# Substitutions in a minibinder against a Bacteroidota glyoxalase

The target is a glyoxalase from Bacteroidota.

Target sequence: MITGLYETHIQVSDLKKSVEFYTQVLGLTLAHYDENRPIAFLWIGEDKKAMLGLWEQAENLQKRHFAFSCDKEFILNSAACFLNDHHLKPYNFLKNKSATPMVFSWMPALAIYFDDRDGNQLELISILEGDGQPELGIITYEEWLKLKR

Starting binder: GRELLRRFRRFVRQLFRQLEDSDDYELLAEYYEELQRRYRAALEEMRESEDYDEDLEEQLRDYNLRAQRALMYYFWYYANYGDPDFSFDLDDQ

All structures and binding effects described here are computed predictions, not measurements.

## Asparagine at 29, serine at 33

With asparagine in place of the binder's Ala29 and serine in place of Glu33, the first candidate is expected to be a much weaker binder than the starting design, which remains the incumbent. Both positions lie on helix 2, where Ala29 rests against the target's Leu94 and Glu33 hydrogen-bonds to its Asn96. Asparagine may crowd the leucine and serine may be too short, but the candidate cannot be placed reliably on the target.

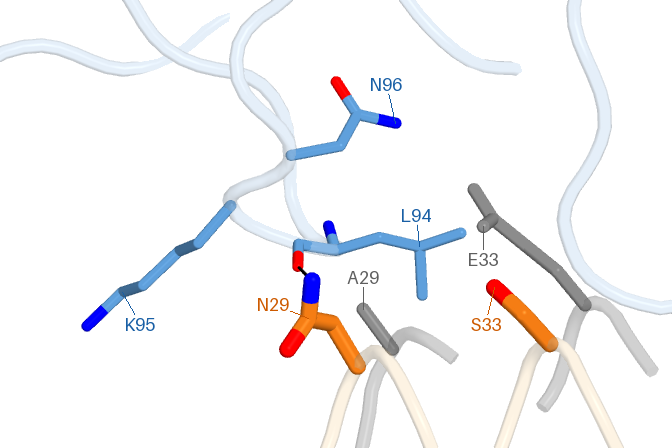
Asn29 and Ser33 with the target's Leu94, Lys95 and Asn96, showing old side chains in gray, new ones in orange and target residues in blue. These views use one predicted model apiece and draw its polar contacts as dashes; the text follows the consensus of the predictions, so the two can differ.

## Tyrosine at 33, asparagine at 40

Tyrosine in place of Glu33 and asparagine in place of Arg40 are expected to make a far weaker binder. The long Arg40, also on helix 2, lies against the target's Leu147, which asparagine may not reach. The Asn96 hydrogen bond is at risk too, and no dependable complex emerges.

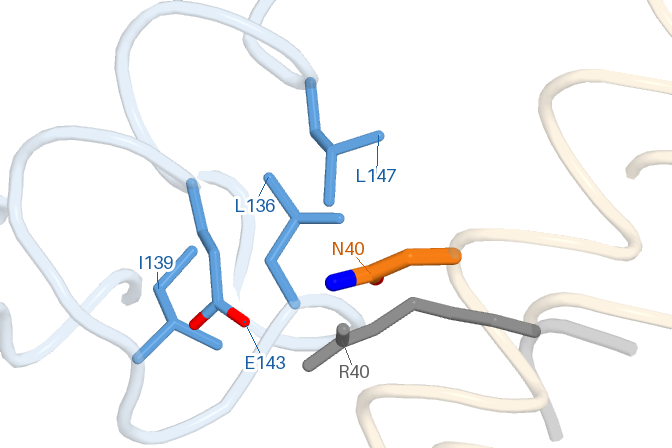
Asparagine in place of Arg40, with the target's Leu136, Ile139, Glu143 and Leu147.

## Glutamine at 61, phenylalanine at 65

On helix 3, glutamine in place of Arg61 and phenylalanine in place of Leu65 give what is expected to be a much weaker binder. Arg61 sits against the target's Glu135, though near its like-charged Arg149, and Leu65 meets its Pro134. Losing the charge beside Glu135 or adding a bulky ring could explain this, but the new binding position is uncertain.

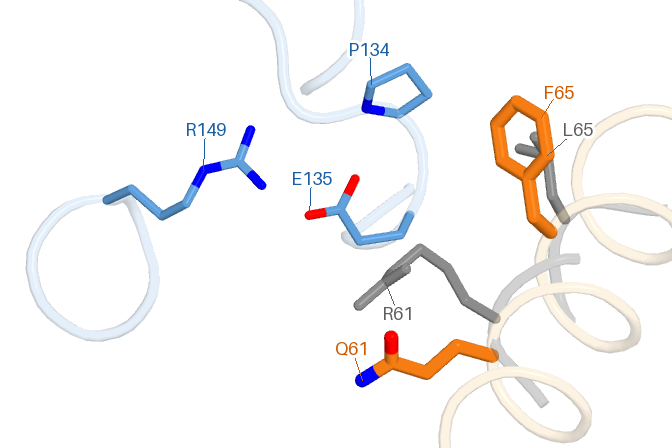
Gln61 and Phe65 with the target's Pro134, Glu135 and Arg149.

## Arginine at 68

Arginine in place of Gln68 is expected to be a far weaker binder, with no trustworthy placement. From helix 3, the glutamine hydrogen-bonds to the target's backbone at Glu135 and Gly137. A longer, charged side chain probably cannot reproduce that close fit.

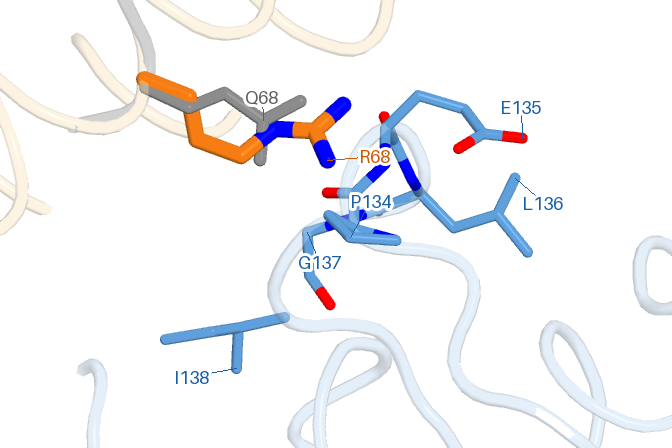
The Arg68 candidate laid onto the earlier design's pose, with the target's Pro134 through Ile138.

## Lysine at 39

A much weaker binder is also expected from lysine in place of Tyr39, and its position on the target is unresolved. This helix 2 tyrosine only grazes the target's Glu135, so its contacts do not explain the loss. The ring might help support the binder's own fold.

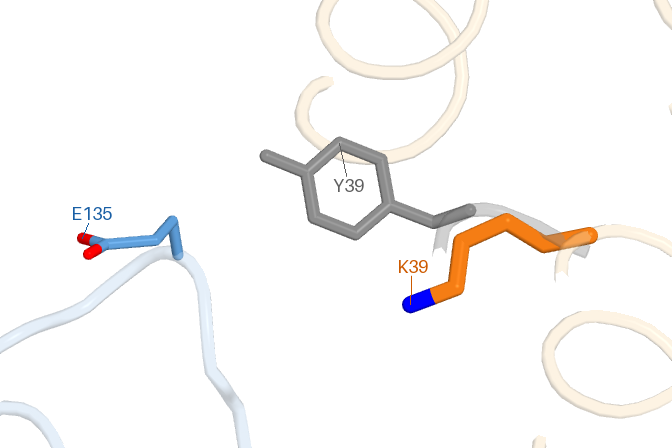
Lysine in place of Tyr39, with the target's Glu135.

## Arginine at 33, aspartate at 64

The candidate with arginine in place of Glu33 and aspartate in place of Asn64 is expected to be a far weaker binder. Asn64, on helix 3, hydrogen-bonds to the backbone of the target's Glu135, and aspartate would bring a negative charge near that acidic residue. Arginine meanwhile reverses the charge facing the target's Asn96. No reliable complex forms, and either change could be responsible.

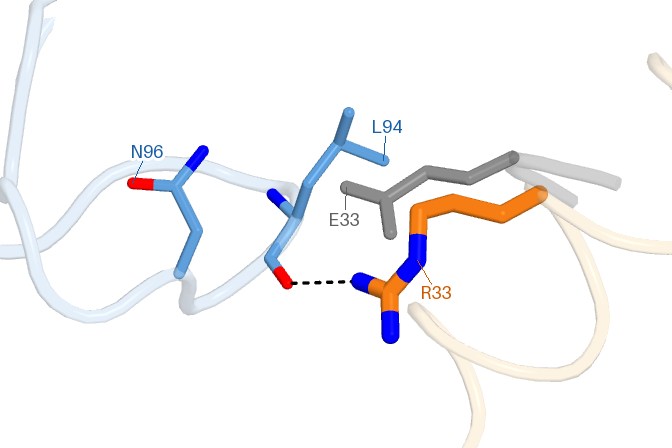
Arginine in place of Glu33, with the target's Leu94 and Asn96.

## Isoleucine at 64

Isoleucine in place of Asn64 is expected to be a stronger binder and becomes the incumbent. It trades the backbone hydrogen bond for packing against the target's Glu135, whose side chain has a nonpolar stem. Elsewhere, Ala29 gains contact with the target's Asn96 and Tyr39 with Glu135, while Gln36 loses its bond to the target's Ile138 backbone and Phe75 leaves its Phe93. Packing appears to be worth more at position 64 than the hydrogen bond.

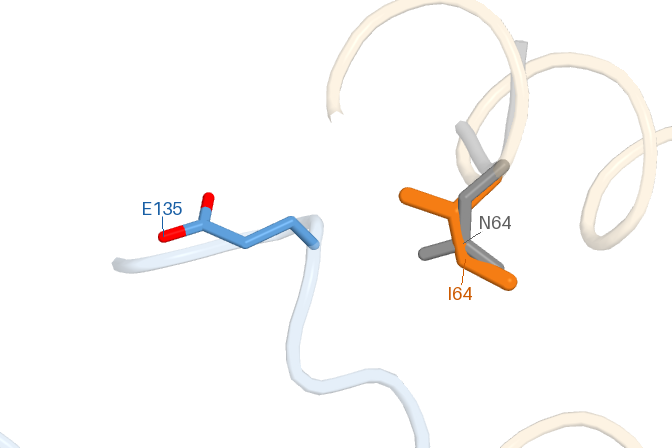
Isoleucine in place of Asn64, with the target's Glu135.

## Methionine at 36, isoleucine at 72

With methionine in place of Gln36 and isoleucine in place of Met72, the candidate is expected to be a stronger binder, and both substitutions carry forward. On helix 2, Gln36 has been bonding to the target's Leu136 backbone, whereas methionine only brushes Glu135 through Gly137. On helix 3, Ile72 keeps methionine's contacts with the target's Phe93 and Ile138 and adds Trp106. A branched hydrocarbon plausibly suits this hydrophobic patch, though neither substitution is tested alone.

Gln68 also gains a bond to the target's Pro134 backbone, and Phe75 returns to Phe93. Glu33 loses contact with the target's Leu94, and Arg40 loses a salt bridge to its Glu143.

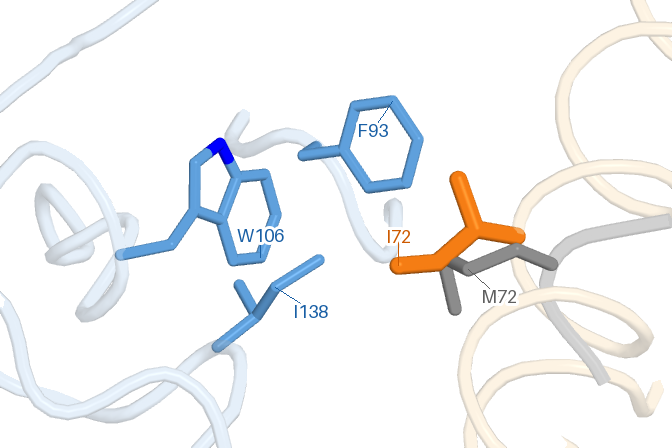
Isoleucine in place of Met72, with the target's Phe93, Trp106 and Ile138.

## Arginine at 32, glutamate at 61

Arginine in place of Tyr32 and glutamate in place of Arg61 are expected to yield a much weaker binder, which cannot be placed with confidence. Tyr32, on helix 2, lies against the target's Leu94 and Ile138 and hydrogen-bonds to the Ile138 backbone. Arg61 now forms a salt bridge with the target's Glu135. Charge in a hydrophobic site and an acid facing an acid are both plausible penalties.

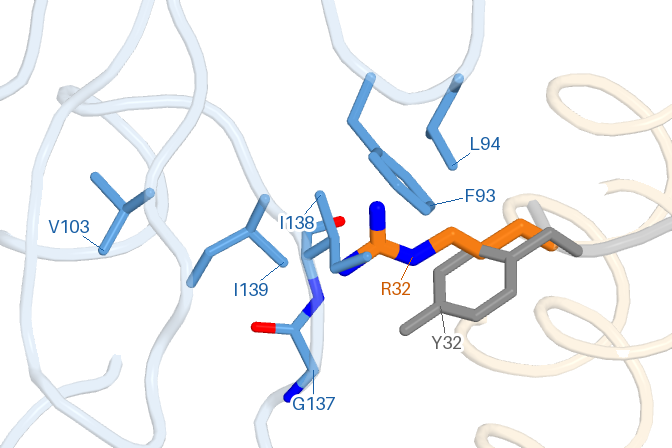
The Arg32 candidate laid onto the earlier design's pose, with target residues including Phe93, Leu94 and Ile138.

## Isoleucine at 75, threonine at 83

A stronger binder is expected from isoleucine in place of Phe75 and threonine in place of Asp83, so this pair joins the incumbent. Ile75, on helix 3, meets the target's Phe93 and Leu94 just as phenylalanine does. Position 83 lies in a loop and makes no lasting target contact with either residue. The smaller isoleucine may fit more comfortably, but the contacts do not show which substitution helps.

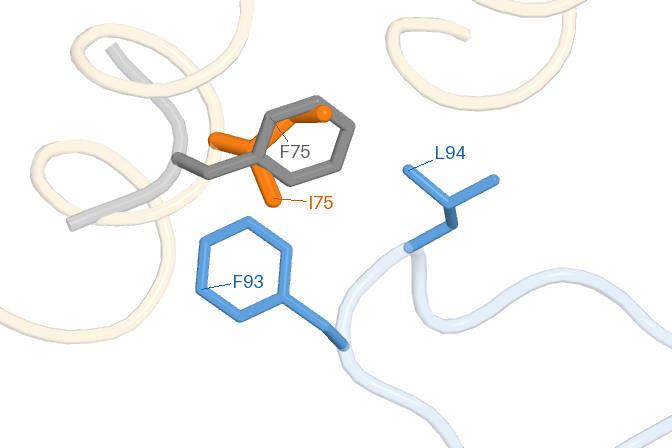
Isoleucine in place of Phe75, with the target's Phe93 and Leu94.

## Arginine at 18, valine at 33

This candidate, with arginine in place of Gln18 and valine in place of Glu33, is expected to be a weaker binder. Position 18, on helix 1, has no persistent target contact before or after. Valine cannot make glutamate's hydrogen bond to the target's Asn96 and gains nothing in return. That is the likelier cause, although every replacement of Glu33 comes with a second substitution.

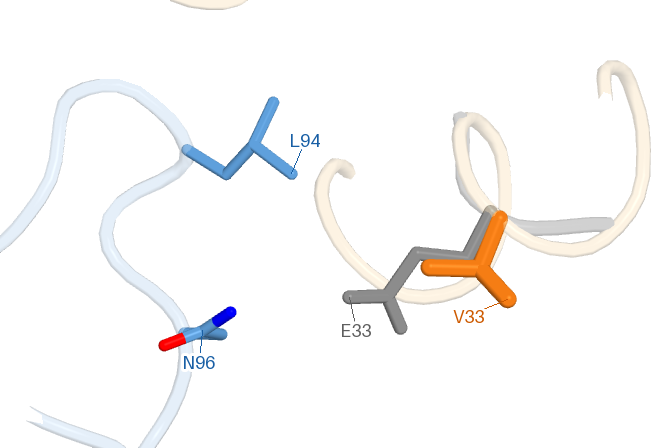
Valine in place of Glu33, with the target's Leu94 and Asn96.

## Leucine at 29

Leucine in place of Ala29 is expected to be a far weaker binder. Alanine touches the target's Leu94 and Asn96, while leucine keeps only Asn96. Tyr32 loses its packing on the target's Ile138, Glu33 its bond to Asn96, and Ile72 its contact with Trp106. Tyr25, Trp76 and Ala79 pick up contacts along the target's Phe93–Lys95 loop, apparently without compensating. The extra bulk seems to push the binder out of position.

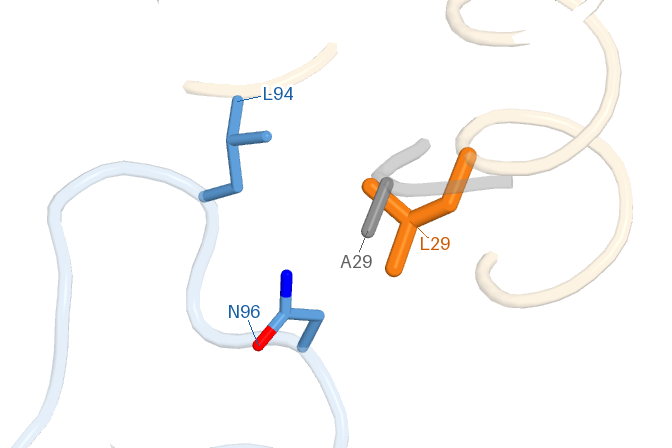
Leucine in place of Ala29, with the target's Leu94 and Asn96.

## Lysine at 36, methionine at 75

Lysine in place of Met36 and methionine in place of Ile75 are expected to leave binding about the same, and the incumbent stays. Lys36 turns a glancing contact into a hydrogen bond with the target's Ile138 backbone, while Met75 keeps the target's Phe93 but loses Leu94. Tyr25 engages the target's Phe93–Lys95 loop, Ala29 and Glu33 let go of its Asn96, and Gln68 loses its Pro134 bond. Gains and losses may simply cancel.

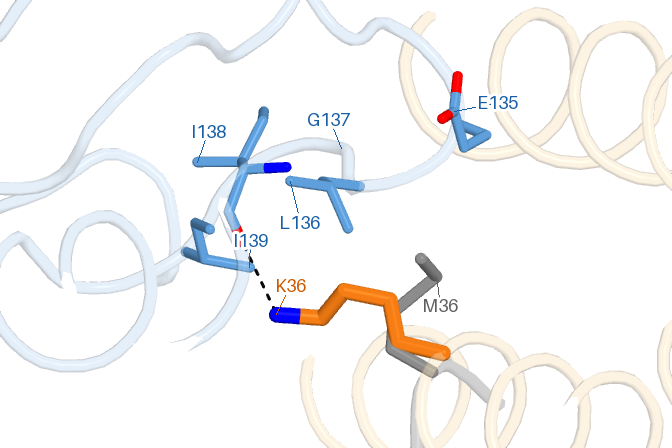
Lysine in place of Met36, with the target's Glu135 through Ile139.

## Isoleucine at 65

No real change in binding is expected from isoleucine in place of Leu65, and it is not adopted. These similarly sized hydrocarbons both cover the target's Pro134 and Glu135. Arg61 adds packing against Glu135, with no evident benefit.

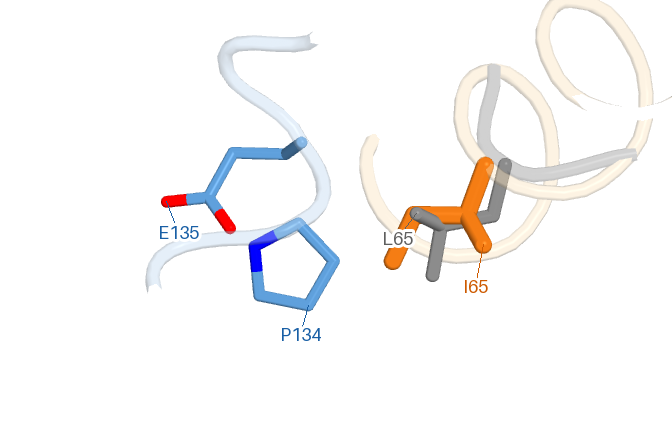
Isoleucine in place of Leu65, with the target's Pro134 and Glu135.

## Isoleucine at 65, aspartate at 79

Combining isoleucine in place of Leu65 with aspartate in place of Ala79 is expected to give a binder on a par with the incumbent, which stays. Ile65 and Arg61 behave as in the previous candidate. On helix 3, Ala79 only skims the target's Lys95, whereas aspartate forms a salt bridge with it. That bridge seems to add little, perhaps because both charges are already well solvated by water.

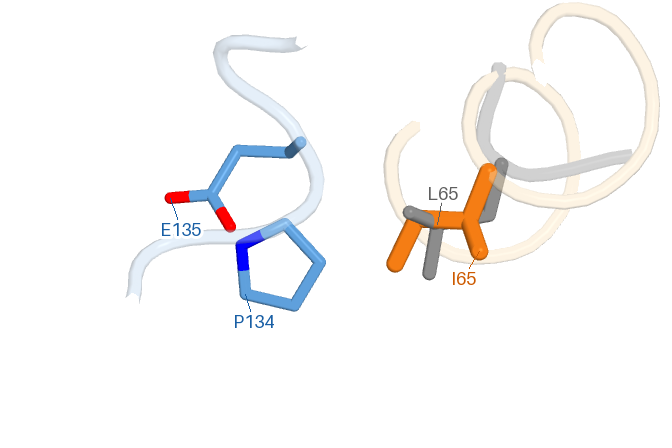
Isoleucine in place of Leu65 in this paired candidate, with the target's Pro134 and Glu135.

## Methionine at 32, alanine at 72

Methionine in place of Tyr32 and alanine in place of Ile72 are expected to make a much weaker binder, with no dependable placement. Methionine lacks the tyrosine's ring and hydroxyl for engaging the target's Leu94 and Ile138. Alanine is probably too small to span its Phe93, Trp106 and Ile138. Together they likely hollow out the hydrophobic center of the interface.

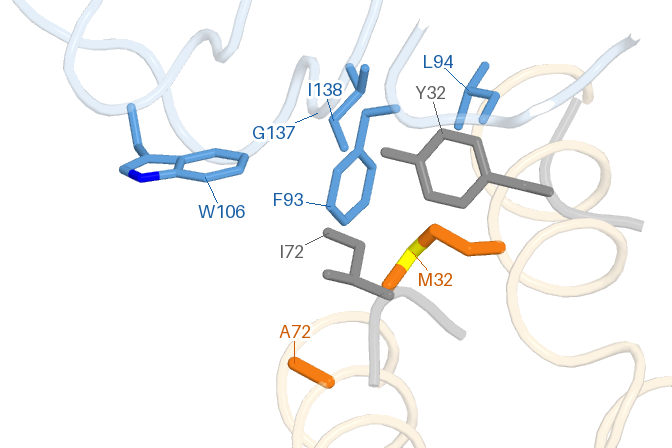
Met32 and Ala72 with target residues including Phe93, Leu94, Trp106 and Ile138.

## Alanine at 36, aspartate at 68

A far weaker binder is expected with alanine in place of Met36 and aspartate in place of Gln68. Alanine gives up methionine's light contacts. Aspartate loses the hydrogen bond to the target's Pro134 backbone and only grazes its Gly137. Being shorter and unable to donate such a bond, aspartate is the likelier cause, consistent with the poor result for arginine here.

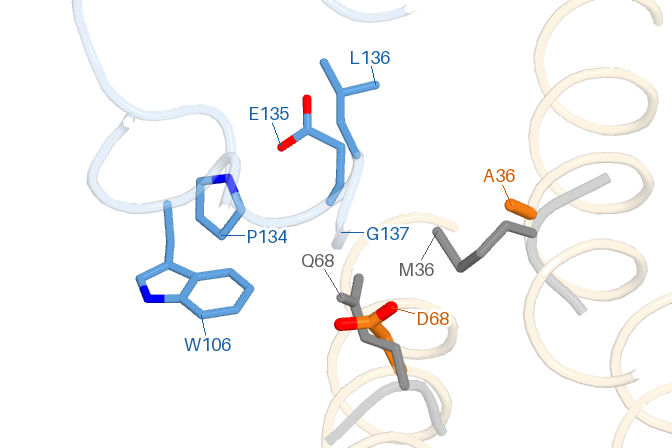
Ala36 and Asp68 with the target's Trp106 and Pro134 through Gly137.

## Leucine at 75

Leucine in place of Ile75 is expected to be a weaker binder. It keeps the target's Phe93 but loses Leu94, and Ala29 slips away from the target's Asn96. Since the residues are isomers, shape probably matters. Methionine also misses Leu94, although Lys36 may offset that loss in its candidate.

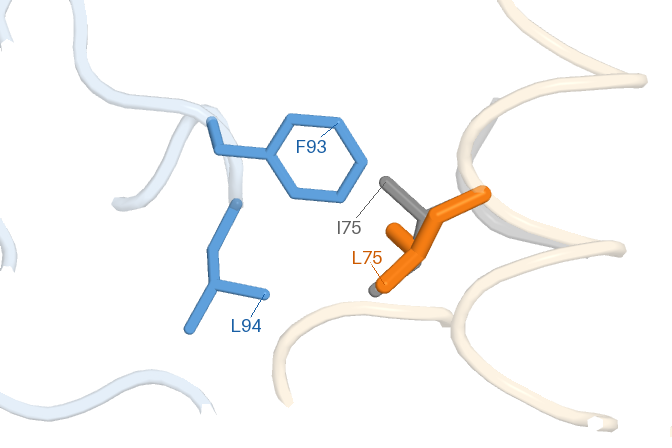
Leucine in place of Ile75, with the target's Phe93 and Leu94.

## The final design and what this target wants

The best design carries Met36, Ile64, Ile72, Ile75 and Thr83. It is expected to be a far stronger binder than the start, and its interface is predicted with confidence.

Final binder: GRELLRRFRRFVRQLFRQLEDSDDYELLAEYYEELMRRYRAALEEMRESEDYDEDLEEQLRDYILRAQRALIYYIWYYANYGTPDFSFDLDDQ

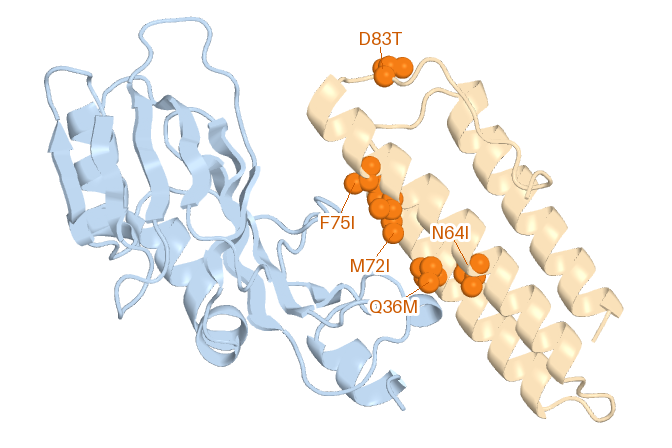
The final complex, with the target in pale blue, the binder in pale orange and side chains that differ from the start as orange spheres.

The predictions favor a close hydrophobic fit from helices 2 and 3 against the target's Phe93, Leu94, Trp106 and Ile138. Tyr32 supplies a ring and a backbone hydrogen bond, isoleucines suit positions 72 and 75, and position 29 does best as a small alanine.

Along the target's Pro134 and Glu135, they favor Gln68 as a neutral hydrogen-bond donor, Arg61 as a positive partner, isoleucine at 64, and leucine or isoleucine at 65. Glu33 and Arg40 are worth keeping for the target's Asn96 and Leu147, as is Tyr39, for less clear reasons.

The predictions argue against bulk at 29, charge at 68, lysine at 39 and leucine at 75. On the evidence of paired substitutions only, they also discourage replacing Tyr32, shrinking Ile72 and placing acids near the target's Glu135.